# Mutating a minibinder against ribonuclease VapC

The target was ribonuclease VapC from Acidimicrobiales, possibly a single domain of the full protein. VapC proteins are best known as the toxins of toxin–antitoxin pairs.

Target sequence: MTAVLAETSAWSRYFRSDIDDSDAVVAELDGHLAERNVVTTGIVYLELLRGFTRERTREAIRSHFDNVPFVEPTREDYADAANLCITCRRAGVQLGSVDGLIAQICISNNLTLLTDDADFTHAGHHIPLDLWSPG

Starting minibinder, 63 residues: MSFYSDEKYLKFYLFIKGLKEFRKKMEAETGVDYNLFELLSNMTDEDWDEFEKFLKEFRKENQ

Structure prediction before any mutation:
Amino acid sequence: MTAVLAETSAWSRYFRSDIDDSDAVVAELDGHLAERNVVTTGIVYLELLRGFTRERTREAIRSHFDNVPFVEPTREDYADAANLCITCRRAGVQLGSVDGLIAQICISNNLTLLTDDADFTHAGHHIPLDLWSPG
Amino acid sequence: MSFYSDEKYLKFYLFIKGLKEFRKKMEAETGVDYNLFELLSNMTDEDWDEFEKFLKEFRKENQ
Repeated sequence: MTAVLAETSAWSRYFRSDIDDSDAVVAELDGHLAERNVVTTGIVYLELLRGFTRERTREAIRSHFDNVPFVEPTREDYADAANLCITCRRAGVQLGSVDGLIAQICISNNLTLLTDDADFTHAGHHIPLDLWSPG
Repeated sequence: MSFYSDEKYLKFYLFIKGLKEFRKKMEAETGVDYNLFELLSNMTDEDWDEFEKFLKEFRKENQ
């Protein structure tokens, strides 16, 4: 089973949904969590932590996310991410530096990106990014 | 399949499930219907202490 990287928009939607929410992103992420094939990366971790102003909350997130597999980019991943951004720009699609790095981490590690962000969907038409997003 | 990876991941998974159950408990006690983001954003140190006690018991029941 292919591991997924849930990026910030997916986590944001997950945390903001109601308890009985039938949201497709929430259901997909819950399924991957139950099957233990969710990974994280430093940029997603950073973006998640910065969303909470209370130190106690950040401490709890840190202590529990230490238990999730952590995929780190190489120096070459940074260079390749720049190329992804250029490829998208030439096609008329904006892909920011942070999103480019997340996309590259997924590509180089054979991860499926789980996202609610249309920017990734648009970029996915021009780069070899495997993604799952709601219709 | 790694023992280390599975055991550590179970702790993370139970944290997430524990938050969902604690949210239900807090709603029953206070009448405030927070989503998980609002819960995490508004929990006081006392709420966190209570959650940690709750989570300890929750994990024992799910071992």

The site on the target combined aromatic and aliphatic residues (Trp11, Tyr14, Phe15, Leu33, Phe52, His64, Phe65 and Val68) with charged ones (Arg16, Asp18, Asp30, Arg36 and Arg56). The binder met it with three helices. All structures here were predicted, and every verdict on binding was computed from them rather than measured. The starting design served as the first lead.

## Trial 1: F15Y

F15Y was flagged as a predicted loss of affinity. Binder Phe15, in helix 1, packed against target His64, and tyrosine did the same, so the contacts did not explain the loss. The added hydroxyl may have been costly to bury without a hydrogen-bond partner.

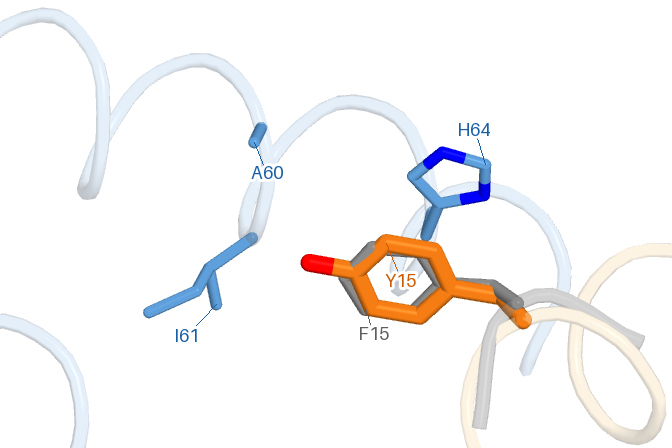
F15Y beside target Ala60, Ile61 and His64, with the old side chain in gray, the new one in orange and target residues in blue. Here and below, any dashes link polar atoms that lie close in one sampled model; the text goes by what most predictions agree on, which may be fewer bonds.

## Trial 2: L36M

According to the model, L36M likely had little effect on binding. Binder Leu36, in helix 2, packed against target Phe15 and shared a backbone hydrogen bond with it. Methionine kept both and also reached target Tyr14. Either flexible, nonpolar chain seemed to suit this aromatic patch, and the lead kept leucine.

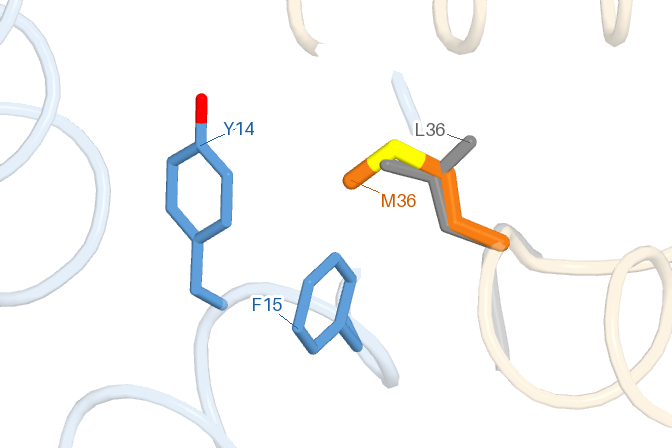
L36M with target Tyr14 and Phe15.

## Trial 3: E27K

For E27K, the computed consequence was a gain in binding. Binder Glu27, in helix 1, had no persistent target contact, and lysine only grazed target Ile19. Elsewhere, binder Phe3 gained packing on target Val39 and binder Tyr4 on target Asn67 and Val68, while binder Phe12 lost target Trp11.

Reversing the charge may have eased repulsion near target Asp18, though no salt bridge appeared to support that reading. The variant became the current lead.

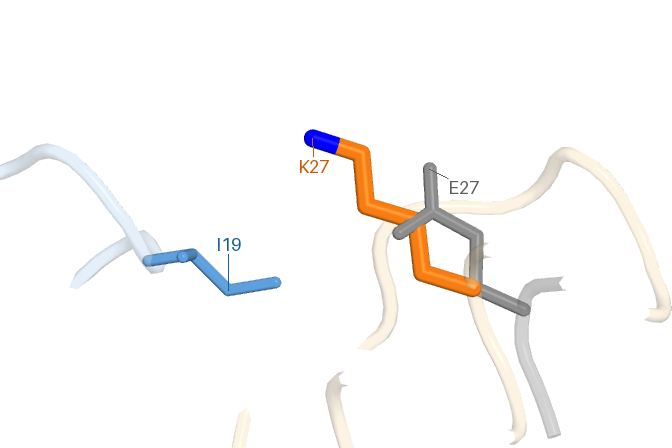
E27K with target Ile19.

## Trial 4: K8V and K20S

Against the current lead, K8V with K20S was predicted to bind more weakly. In helix 1, binder Val8 packed on target Asn67 as lysine had. Binder Lys20 had packed against and hydrogen-bonded to target Tyr14 while forming a salt bridge with target Asp30, and the short serine kept none of this.

New packing elsewhere, on target Trp11, Phe15 and His64, did not compensate. Losing Lys20 seemed the likelier cause, but neither mutation was tested alone.

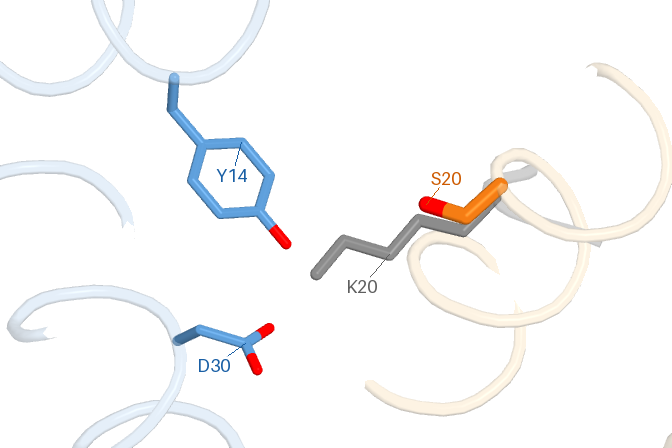
K20S with target Tyr14 and Asp30.

## Trial 5: L36R and F37V

By the model's reckoning, the variant with L36R and F37V was a much weaker binder than the current lead. In helix 2, binder Arg36 kept leucine's contacts and added hydrogen bonds to target Ser17 and the Tyr14 backbone. Binder Val37 still touched target Phe15 and Arg16, but lost phenylalanine's packing on target Phe52 and its backbone hydrogen bond to target Phe15. Binder Tyr9 also shifted from target Val38 toward Leu33.

A small, branched residue may have underfilled position 37, or arginine may have been costly among aromatic rings. The pair could not be separated.

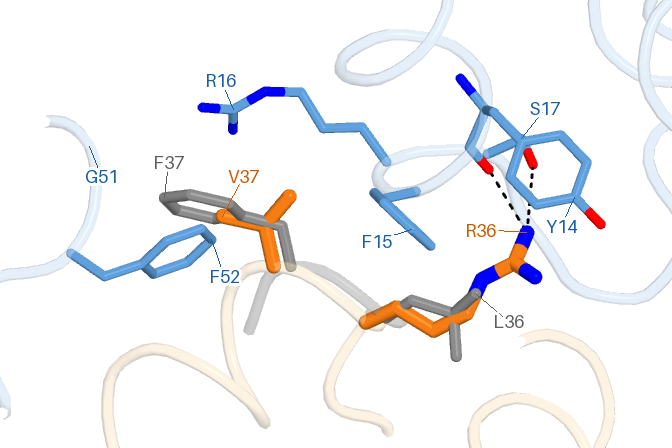
L36R and F37V with target Tyr14, Phe15, Arg16, Ser17, Gly51 and Phe52.

## Trial 6: F37H

F37H registered as about neutral for predicted affinity. Like phenylalanine, binder His37 packed on target Phe15, Arg16 and Phe52 and held the backbone hydrogen bond to target Phe15. It also hydrogen-bonded to target Arg16. A flat ring appeared sufficient here, with the new bond perhaps offsetting its greater polarity. The lead was unchanged.

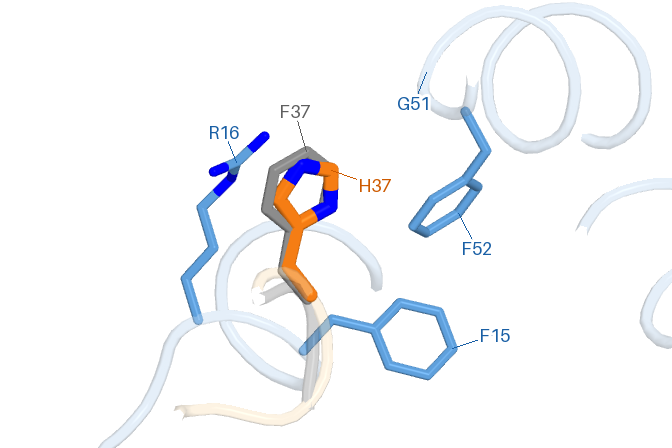
F37H with target Phe15, Arg16, Gly51 and Phe52.

## Trial 7: Y13R and K27Q

The model indicated that Y13R with K27Q likely diminished binding sharply. Binder Tyr13, in helix 1, had packed on target Leu33 and Ala34. Arginine kept those contacts and added a salt bridge to target Asp30, while binder Gln27 lost lysine's faint touch on target Ile19.

Meanwhile, binder Lys20 lost its hydrogen bond and packing with target Tyr14. Arg13 may have displaced it by competing for Asp30, although removing the charge at position 27 could also have contributed.

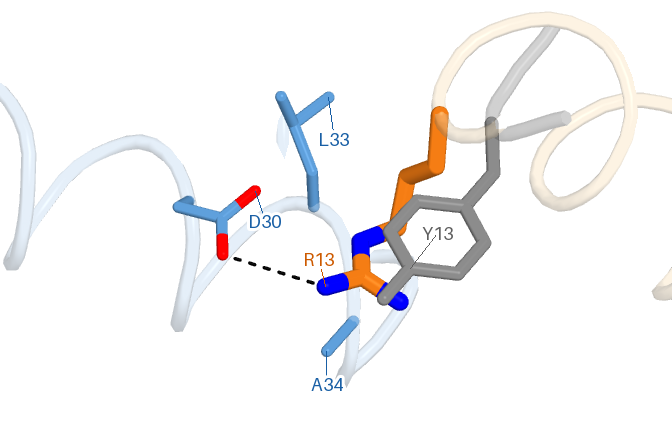
Y13R with target Asp30, Leu33 and Ala34.

## Trial 8: F3L

F3L made no real difference to modelled complex formation. Binder Phe3, in the N-terminal loop, had packed on target Val39, Pro69 and Leu111, whereas leucine made no lasting contact. This peripheral packing therefore seemed dispensable, though the lead retained phenylalanine.

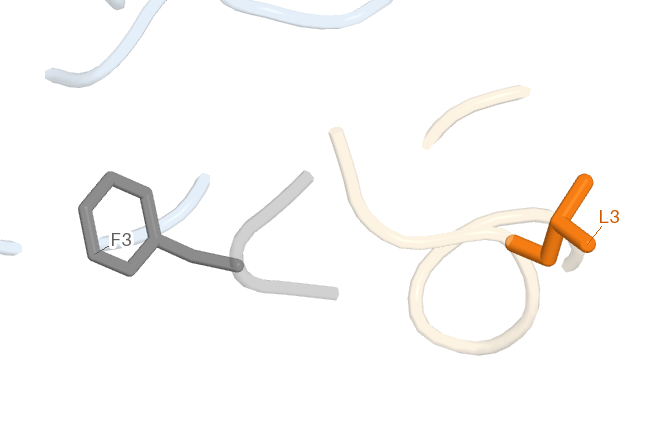
F3L, with the old binder overlaid on the new pose and no target residue near enough to draw.

## Trial 9: Y9R and E52D

Compared with the current lead, Y9R with E52D came out stronger in predicted binding. Binder Tyr9, in helix 1, had packed on target Arg36, Val38 and Pro69 and hydrogen-bonded to the Val38 backbone. Arginine gave up Val38, kept the other packing and bonded to the backbone of target Arg36 instead. In helix 3, binder Asp52 preserved glutamate's salt bridge with target Arg56.

Binder Leu10 gained packing on target Arg36 and binder Phe12 regained target Trp11, while binder Leu40 lost packing on target Thr57. Arginine's long, hydrogen-donating chain may have suited the target loop, but the gain belonged to the pair. Both mutations joined E27K in the current lead.

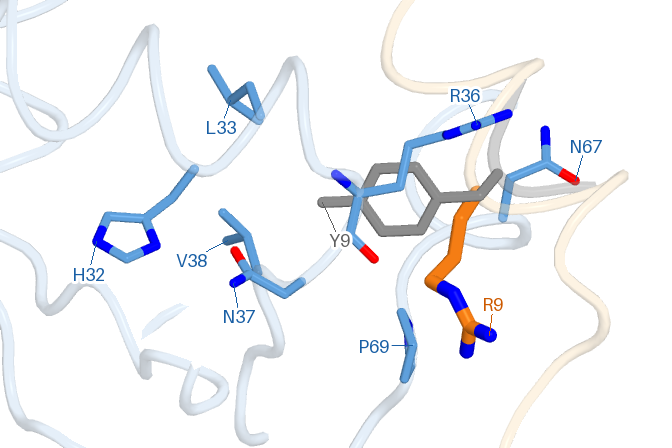
Y9R with target His32, Leu33, Arg36, Asn37, Val38, Asn67 and Pro69.

## Trial 10: M1L and F37H

The variant with M1L and F37H was modelled to bind about as well as the current lead. Binder Leu1 packed on target Val39 as methionine had. Binder His37 again preserved the ring's contacts and added a hydrogen bond to target Arg16. Both changes were conservative in shape, and neither was carried forward.

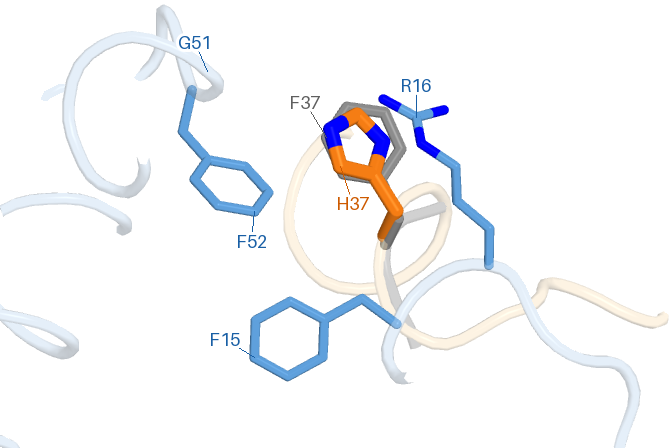
F37H with target Phe15, Arg16, Gly51 and Phe52.

## Trial 11: F15Y

On the current lead, F15Y was flagged as a large predicted loss of affinity. Binder Tyr15 still packed on target His64, and binder Arg23 lost its packing on target Asp18. That distant change hardly explained so large a drop. Together with trial 1, the result suggested that the hydroxyl was poorly accommodated.

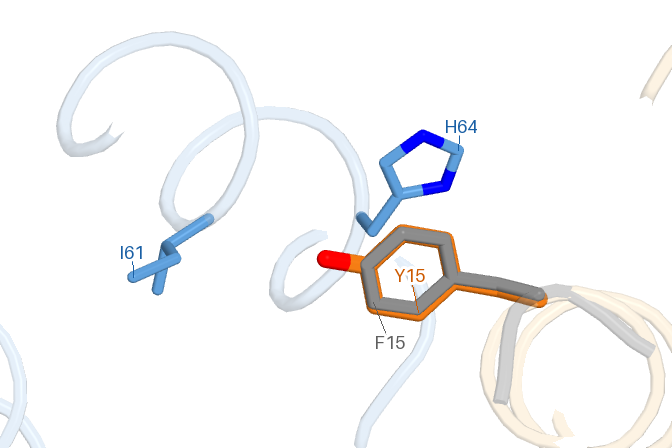
F15Y with target Ile61 and His64.

## Trial 12: R23G and N35K

Going by the model, R23G with N35K likely weakened binding greatly. Binder Arg23, in helix 1, had packed on target Asp18 and Ile19, while glycine only brushed Ile19. In the following loop, binder Asn35 had packed on target Arg16 and hydrogen-bonded to its backbone. Lysine lost that bond but kept the packing, reached target Ser17 and formed a salt bridge with target Asp18. Binder Asp45 also lost its salt bridge to target Arg56.

Glycine tends to destabilize helices, and asparagine may have anchored the loop, so either mutation could have been responsible.

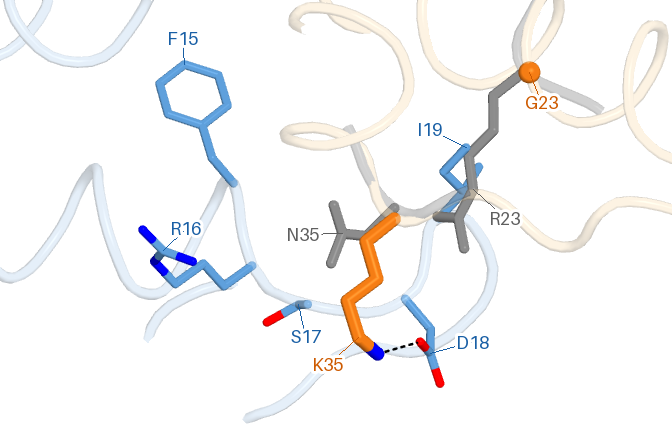
R23G and N35K with target Phe15, Arg16, Ser17, Asp18 and Ile19.

## Trial 13: F37H

F37H alone left computed binding essentially where the current lead had it. Histidine once more matched phenylalanine's contacts with target Phe15, Arg16 and Phe52, and its extra hydrogen bond to target Arg16 brought no evident advantage. Phe37 stayed in the binder.

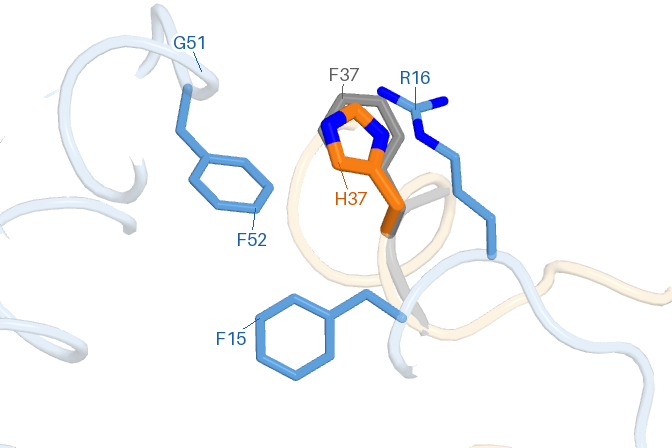
F37H with target Phe15, Arg16, Gly51 and Phe52.

## Trial 14: K17Q

Set against the current lead, K17Q was roughly equivalent in predicted binding. Binder Lys17, in helix 1, had no persistent target contact, and glutamine only skimmed target Tyr14 and Asp30. The position seemed too marginal for its charge to matter, and the mutation was not kept.

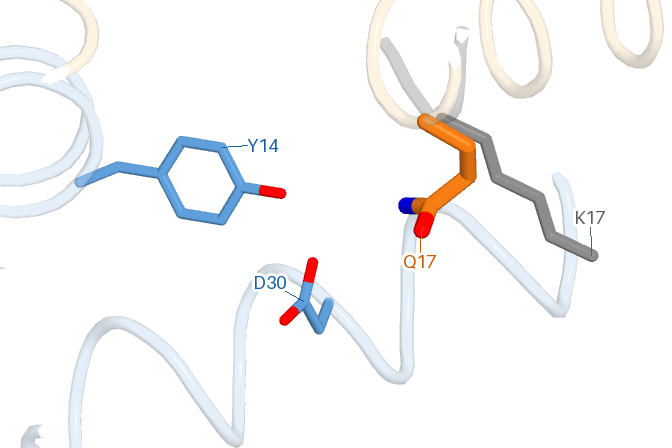
K17Q with target Tyr14 and Asp30.

## Trial 15: M1L

In the model's estimate, the M1L variant was about as good a binder as the current lead. Either residue at the binder's N-terminus packed on target Val39, consistent with an undemanding nonpolar contact. The lead kept methionine.

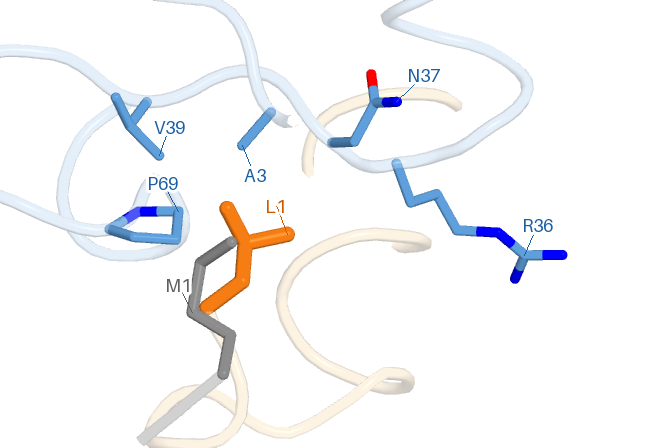
M1L with target Ala3, Arg36, Asn37, Val39 and Pro69.

## Trial 16: W48N

W48N was flagged as a steep fall in predicted affinity. Binder Trp48, in helix 3, had packed on target Arg56, Thr57 and Ala60 and hydrogen-bonded to Thr57. Asparagine retained only the Arg56 packing, and a new contact between binder Phe37 and target Gly51 did not make up for it. The indole apparently supplied both a broad surface and a well-placed donor that a small amide could not match.

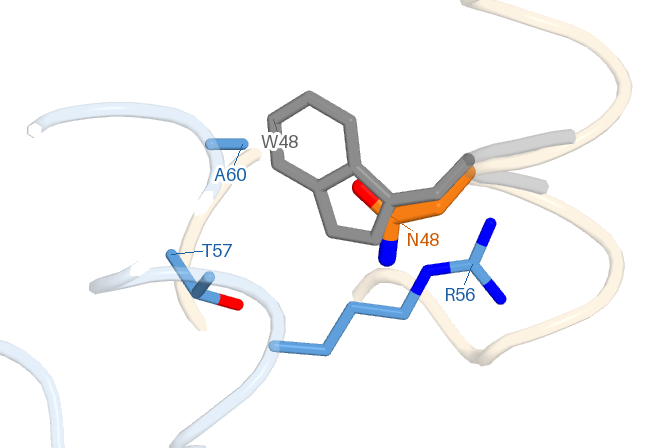
W48N with target Arg56, Thr57 and Ala60.

## The final design and what the target wanted

The best design came from trial 9 and carried Y9R, E27K and E52D. Its interface was confidently modelled, and it was predicted to bind far better than the starting design.

Final sequence: MSFYSDEKRLKFYLFIKGLKEFRKKMKAETGVDYNLFELLSNMTDEDWDEFDKFLKEFRKENQ

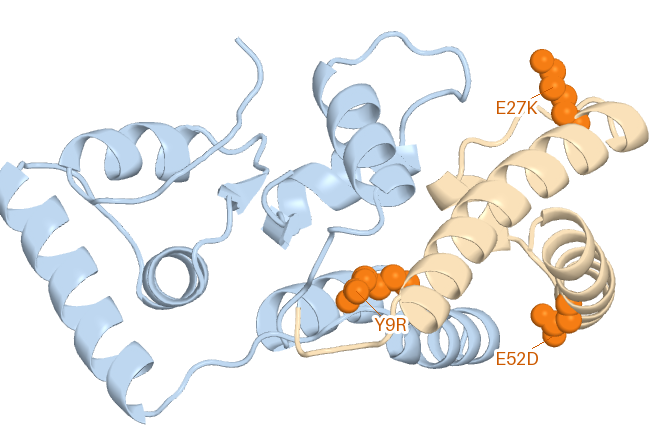
The final complex, with the target in pale blue, the binder in pale orange and side chains that differ from the start as orange spheres.

The predictions favored an aromatic core on the binder: tryptophan at 48 against target Arg56, Thr57 and Ala60, phenylalanine at 15 against target His64, and phenylalanine or histidine at 37 against target Phe52. Leucine or methionine served at 36, where the backbone paired with target Phe15. Binder Phe12 sat among target Trp11, Leu33, His64, Phe65 and Val68, but was never varied.

Around that core, the favored design had Lys20 bridging target Tyr14 and Asp30, Asn35 and Arg9 bonding to target backbone, and Asp45, Asp49 and Asp52 surrounding target Arg56. It also kept Tyr13 and Arg23, although the evidence for these edge positions came from paired mutations or contacts alone. Lysine was preferred to glutamate at 27, while positions 1, 3 and 17 tolerated the substitutions tried.

The predictions argued against a hydroxyl at binder position 15 and a small polar residue at 48. Less directly, they discouraged shortening binder residues 20, 23 or 37, and adding salt bridges or hydrogen bonds at the expense of existing packing and backbone bonds.